The starting design is a nanobody directed at a DUF2171 domain-containing protein from Gemmatimonadota. It sits against the target's strands and adjoining loops, mainly using CDR1 and CDR2, with help from CDR3 and the framework.

Target sequence: MSHVFHPGHHALHGITVVLETHGAETFVGRFDSEDTEGVHMLDVGVHDGGAAVSKEEYIRRSAKFGIRADRKHLVVPKDAVARITPLGELGG

Starting nanobody: QVQLVESGGGLVQPGGRLRLSCAASGFTFSNAFMQWYRQSPGTERELVAAILSTGIPLDYGDSVKGRFTISRDNAKTTVYLEMNSLKPEDTATYYCSAIQSGRDYWGRGTQVTVSS

Co-folded model of the target and the binder:
């Protein structure tokens, strides 16, 4: 489902987002910034294809119960980013 | 049972190079987010690099950018760390890591010592 908006990265500052990669990983955490190194996220939960819980269930639980961070800081190169969506728009 | 086994460490002179390997088993490696960490005595464990299931590297530590390259071979279920232009500051135990079912898994580590 494409979202009507792709807010500028300034508008996402401080917002918890779901970052989907082109691969098996989905990252859920606070959007900090974007620069030439990529998208900077804070307090990031990691979901990958080895997890027992589906991606959709992981997102739902994150929206309802919050995120247990697996990484304090994560920089995802722009080439790896498939989509960034505010968590509140997906869990809700 | 998840197992991560690092190898390839050793003693090397400054400016030298090493290639570390992490053989992985007990999970679907091709879907896994993989990482290298290192730790020197008296310090906290620090991230060296991470790699997506697709093979795209990310999160190189500032002190290793341009010198270290993380890679993976999904057919061999192995993660690599190519270490060039080694410095005494790189002396540490290097650990391979994976997150599976919300838990961190770690290998036993391989020692890298950079010394004259």
């Amino acid at each position: 489902m494409s979202h009507v908006f792709h807010p500028g990265h300034h508008a996402l500052h401080g917002i918890t987002v779901v970052l989907e990669t082109h691969g098996a990983e989905t990252f859920v955490g606070r959007f900090d910034s974007e620069d030439t190194e990529g998208v900077h996220m804070l307090d990031v939960g990691v979901h990958d294809g080895g997890a027992a819980v589906s991606k959709e269930e992981y997102i739902r639980r994150s929206a309802k119960f919050g995120i247990r961070a697996d990484r304090k800081h994560l920089v995802v190169p722009k080439d790896a980013v498939a989509r960034i969506t505010p968590l509140g728009e997906l869990g809700g | 049972q998840v197992q991560l086994v690092e190898s390839g460490g050793g003693l090397v002179q400054p400016g030298g190079r090493l290639r570390l390997s992490c053989a992985a088993s007990g999970f679907t490696f091709s879907n896994a987010f993989m990482q290298w960490y290192r730790q020197s005595p008296g310090t906290e464990r620090e991230l060296v690099a991470a790699i997506l299931s697709t093979g795209i590297p990310l999160d190189y530590g500032d002190s290793v950018k341009g010198r270290f390259t993380i890679s993976r071979d999904n057919a061999k279920t192995t993660v690599y760390l190519e270490m060039n232009s080694l410095k005494p500051e790189d002396t540490a135990t290097y650990y391979c890591s994976a997150i599976q079912s919300g838990r961190d898994y770690w290998g036993r580590g391989t020692q890298v010592t950079v010394s004259s």

Numbering runs sequentially along each chain, not by an antibody scheme. All structures and binding effects here are computed, and none has been tested by experiment. Each variant is made from the reference, the best design so far, and compared with it.

What happens with S to Y at position 53, in CDR2? The serine hydrogen-bonds to the target's E25 and the backbone of A24. Predicted binding is greatly reduced, and the model cannot place the nanobody reliably. A large ring probably lacks room so close to the target's backbone.

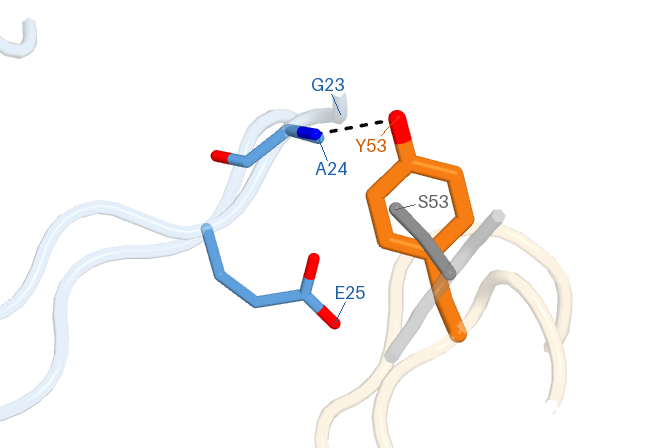
S to Y at position 53 beside target G23, A24 and E25, with the old side chain gray, the new one orange and target residues blue. Throughout, dashed lines are the polar contacts of just the one model drawn; only those that persist from model to model count as bonds in the text.

How about D to Y at position 59, where the CDR2 aspartate rests on target L74 and hydrogen-bonds to the backbone of V75? This variant comes out far behind in the prediction, with no dependable pose. Tyrosine likely cannot reproduce that short polar link.

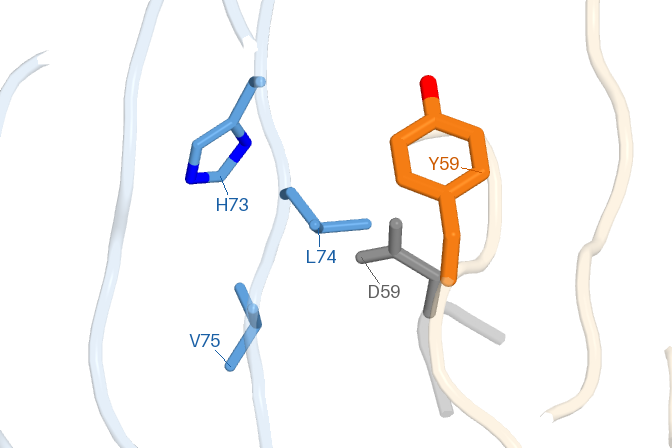
D to Y at position 59, with target H73, L74 and V75.

What if S to N at position 53 is paired with D to T at position 104? The serine bonds to target A24 and E25, while the CDR3 aspartate has no steady partner. The variant is expected to be a stronger binder and becomes the reference. N53 keeps the backbone-mediated bonds and nestles against target G23, A24 and E25, and T104 grazes D70. The backbone bond to target D48 passes from the binder's F33 to its S101. A snugger fit at 53 or less negative charge near D70 could explain the gain, but their shares cannot be separated.

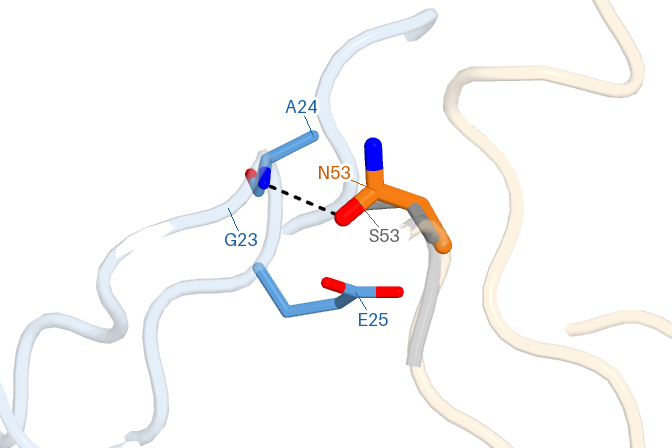
S to N at position 53, with target G23, A24 and E25.

In this reference, D59 also forms a salt bridge with target R71, alongside its contacts with L74 and V75. What does D to M at position 59 do? It is predicted to be highly damaging, leaving the binding mode uncertain. Methionine could cover a leucine, but it has no charge to pair with arginine.

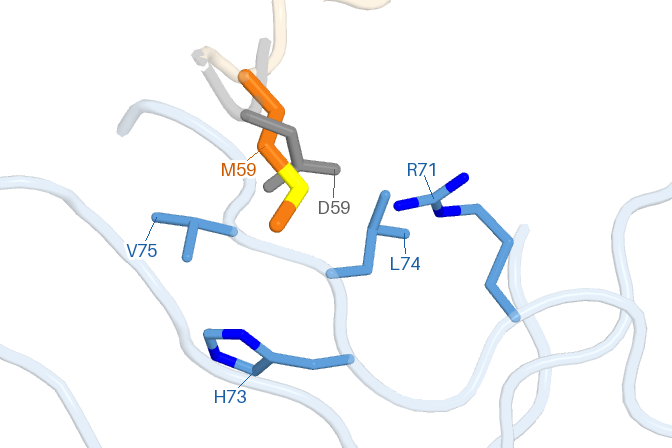
D to M at position 59, with target R71, H73, L74 and V75.

F33, in CDR1, lies against target E25, F27 and V46. How does F to W at position 33 fare? It comes out behind in the prediction. Tryptophan keeps those neighbors, reaches target R71 and L74, and takes back the D48 backbone bond from S101. The added contacts do not explain the loss, though the larger ring may strain the fit.

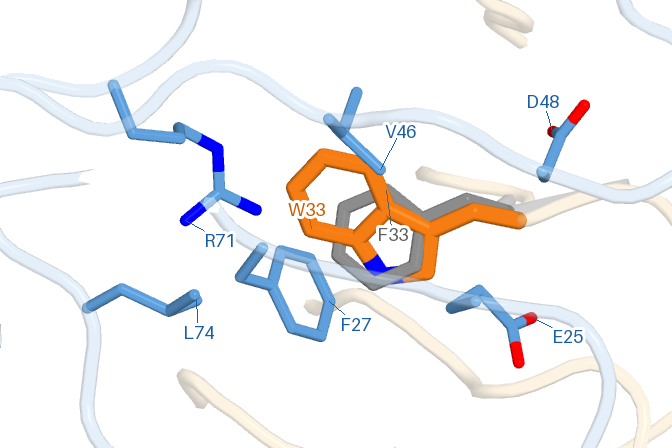
F to W at position 33, with target E25, F27, V46, D48, R71 and L74.

What about D to G at position 59, removing the side chain that engages target R71, L74 and V75? Predicted binding is sharply reduced. Glycine only brushes V75, and the binder's N53 and S101 lose contacts too. Since even the smallest residue does poorly, crowding alone seems unlikely to account for the losses at this position.

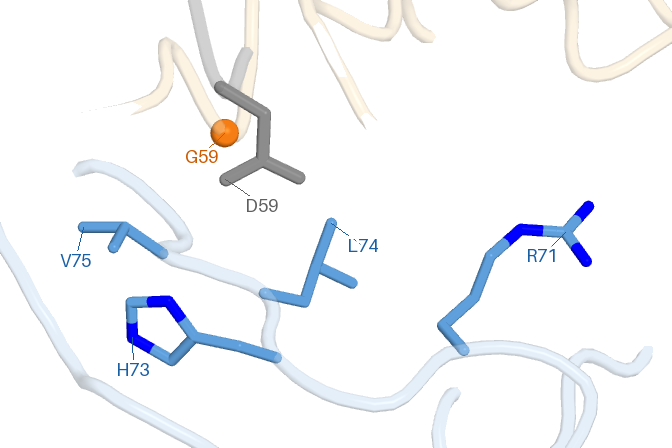
D to G at position 59, with target R71, H73, L74 and V75.

T104 only skims target D70. Does T to I at position 104 matter? The substitution is predicted to be beneficial, and the reference now carries N53 and I104. Isoleucine makes no steady target contact in this model, the D48 backbone bond returns to F33, and the binder's L52 leaves target T21. These contacts offer no clear explanation; an effect on CDR3's shape is possible.

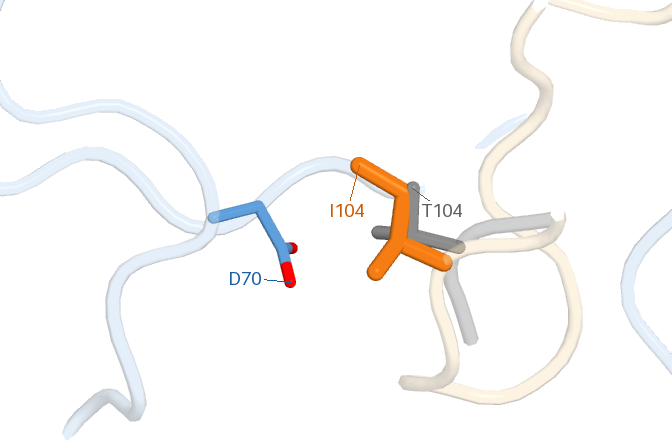
T to I at position 104, with target D70.

What comes of combining F to M at position 33 with D to E at position 59? The phenylalanine covers target E25, F27 and V46, and the aspartate links R71 with L74 and V75. The result is expected to be a weaker binder. M33 retains the ring's partners, while E59 keeps the salt bridge but loses L74 and V75. Glutamate may be too long to serve both sites, although the methionine could also be responsible.

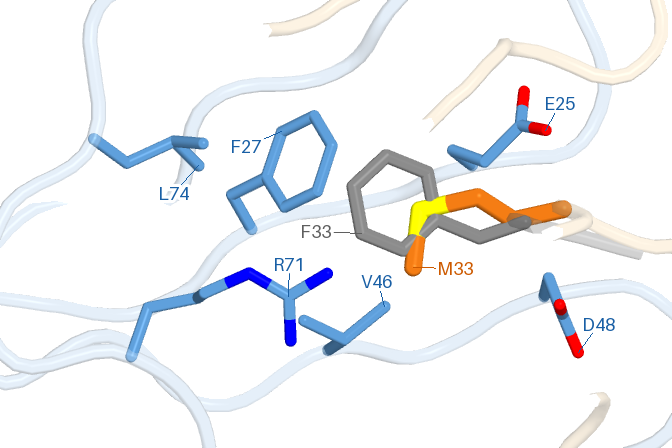
F to M at position 33, with target E25, F27, V46, D48, R71 and L74.

L58, in CDR2, leans on target L74 and P77. What is the effect of L to F at position 58? It is predicted to be strongly deleterious. The ring spreads across target L74, V75, V76 and P77, while the binder's N31 loses target A24. Extra bulk may shift the nanobody out of its preferred seat.

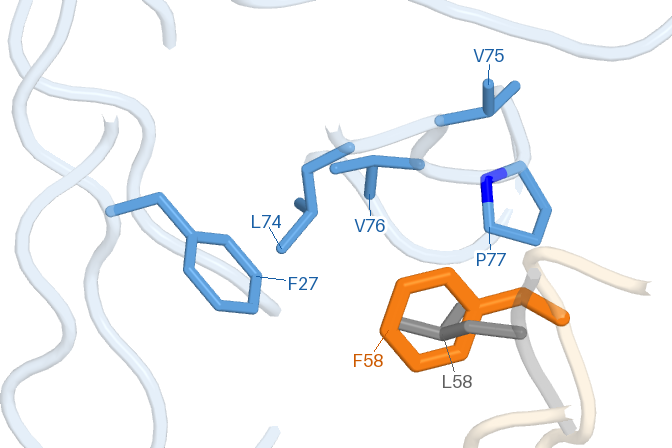
L to F at position 58, with target F27, L74, V75, V76 and P77.

And Q to T at position 100, where the CDR3 glutamine lightly touches target D48, G50 and A51? Predicted binding is essentially unchanged, so the reference keeps glutamine. Threonine just reaches D48, which now bonds to the backbones of the binder's S101 and G102 instead of F33. This edge of the interface appears able to rearrange at little cost.

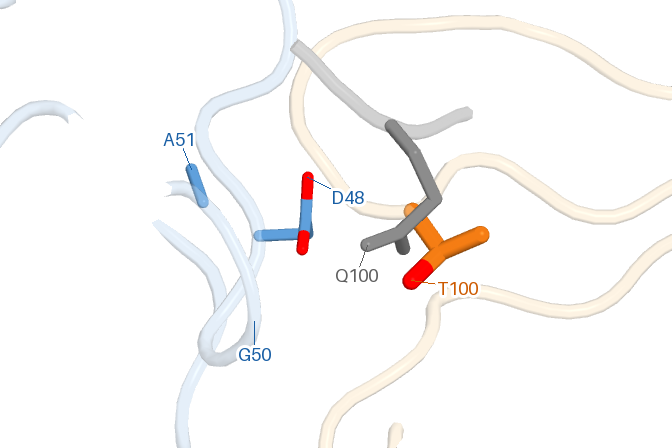
Q to T at position 100, with target D48, G50 and A51.

How does P to I at position 57 do together with I to S at position 99? The proline grazes target P77, and the isoleucine sits against V46 and D70. The pair comes out far behind in the prediction, and no convincing complex emerges. Losing proline's rigidity in CDR2, isoleucine's nonpolar cover over V46, or both could be the cause.

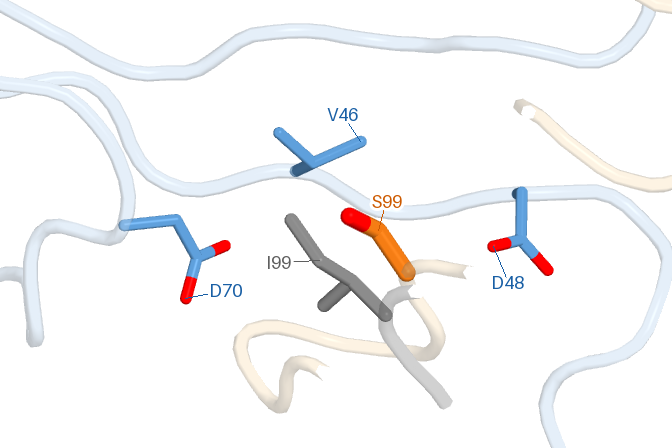
I to S at position 99, with target V46, D48 and D70.

L52 lies over target E25 and F27. What follows from L to A at position 52? The variant is expected to be a much weaker binder, and its placement is unresolved. Alanine is probably too short to fill the space against F27.

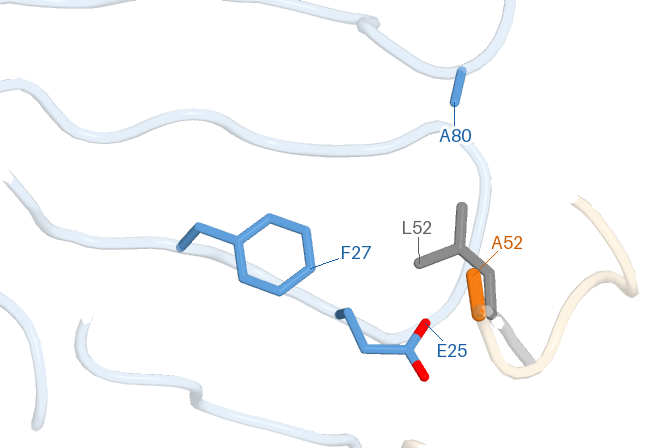
L to A at position 52, with target E25, F27 and A80.

What about L to T at position 58, replacing the leucine that meets target L74 and P77? This is predicted to be advantageous, and T58 joins N53 and I104 in the reference. Threonine keeps only P77. The binder's D59 now settles against V75 instead of L74, and its I56 leaves target A80. Given the phenylalanine result, a compact residue may let CDR2 lie more comfortably along this strand.

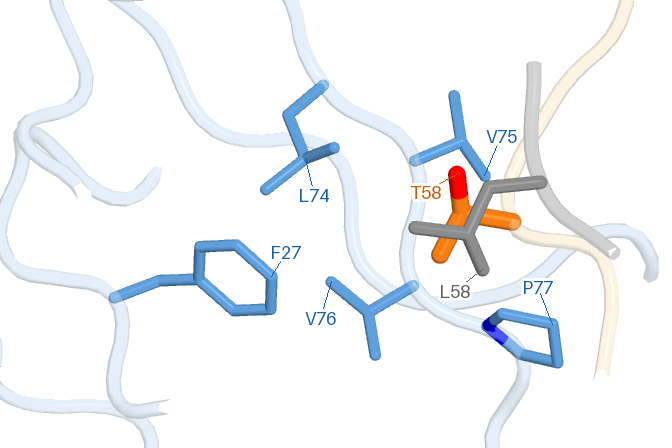
L to T at position 58, with target F27, L74, V75, V76 and P77.

Suppose T to Q at position 54 accompanies D to L at position 59: what then? The threonine has marginal contact with target G23, while the aspartate holds R71 and V75. Predicted binding is heavily reduced, with no trustworthy pose. Leucine resembles aspartate in shape but lacks its polar bonds, which fits the earlier losses at 59, though Q54 may contribute.

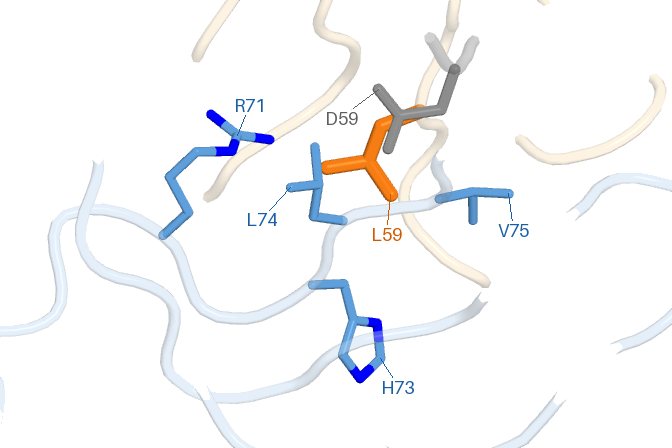
D to L at position 59, with target R71, H73, L74 and V75.

Q35 hydrogen-bonds to target R71. How does Q to Y at position 35 turn out? It is predicted to be severely damaging, and the model finds no clear docking arrangement. The rigid ring may crowd the arginine that D59 also relies on.

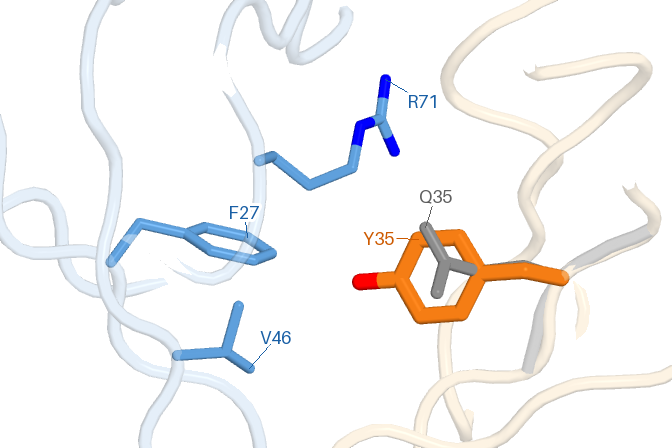
Q to Y at position 35, laid onto the earlier design's pose, with target F27, V46 and R71.

What happens when F to Y at position 33 comes with L to V at position 52? Both original residues contact target E25 and F27, and F33 also meets V46. The variant is expected to be a far weaker binder, without a reliable pose. A hydroxyl may sit badly in this largely nonpolar patch, and valine may leave a gap, but neither is tested alone.

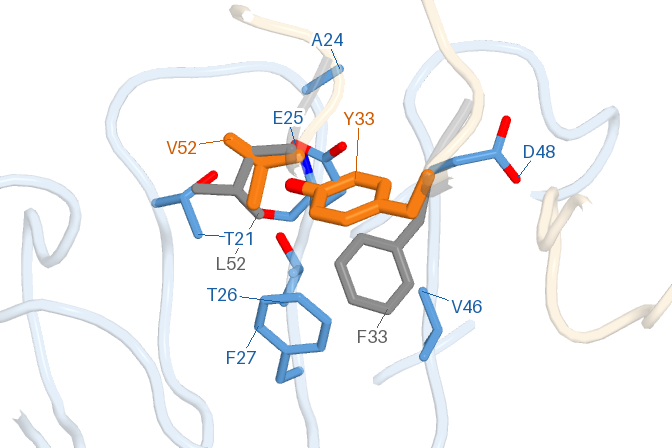
F to Y at position 33 and L to V at position 52, laid onto the earlier design's pose, with target residues including E25, F27 and V46.

The best design overall carries S to N at position 53, L to T at position 58, and D to I at position 104, reached by way of threonine. It comes out far ahead of the start in the prediction, and its interface is modeled with confidence. In that model, I104 does rest against target D70, and the framework's K65 forms a salt bridge with target E37.

Final nanobody: QVQLVESGGGLVQPGGRLRLSCAASGFTFSNAFMQWYRQSPGTERELVAAILNTGIPTDYGDSVKGRFTISRDNAKTTVYLEMNSLKPEDTATYYCSAIQSGRIYWGRGTQVTVSS

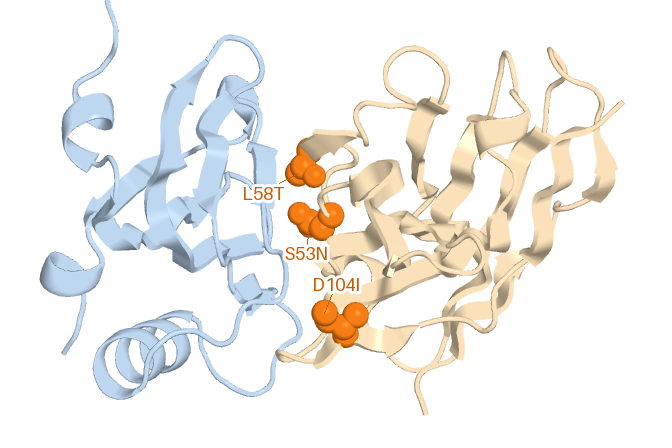
The whole final complex, with the target pale blue, the binder pale orange and side chains that differ from the start as orange spheres.

For this target, the predictions favor well-fitted nonpolar cover beside precise polar bonds. The patch around target F27 and V46 suits the binder's F33 and L52, with I99 alongside. Target R71 is best met by Q35 and D59, the aspartate also bonding to the backbone of V75. Modest polar side chains suit the edges, with N53 against target A24 and E25 and T58 against P77. Isoleucine is favored at binder position 104 for unclear reasons, and position 100 accepts glutamine or threonine. The predictions argue against aromatic rings at 35, 53, 58 and 59, enlarging F33, shortening L52 and giving up the aspartate at 59. Here, touching more of the target does not by itself improve predicted binding.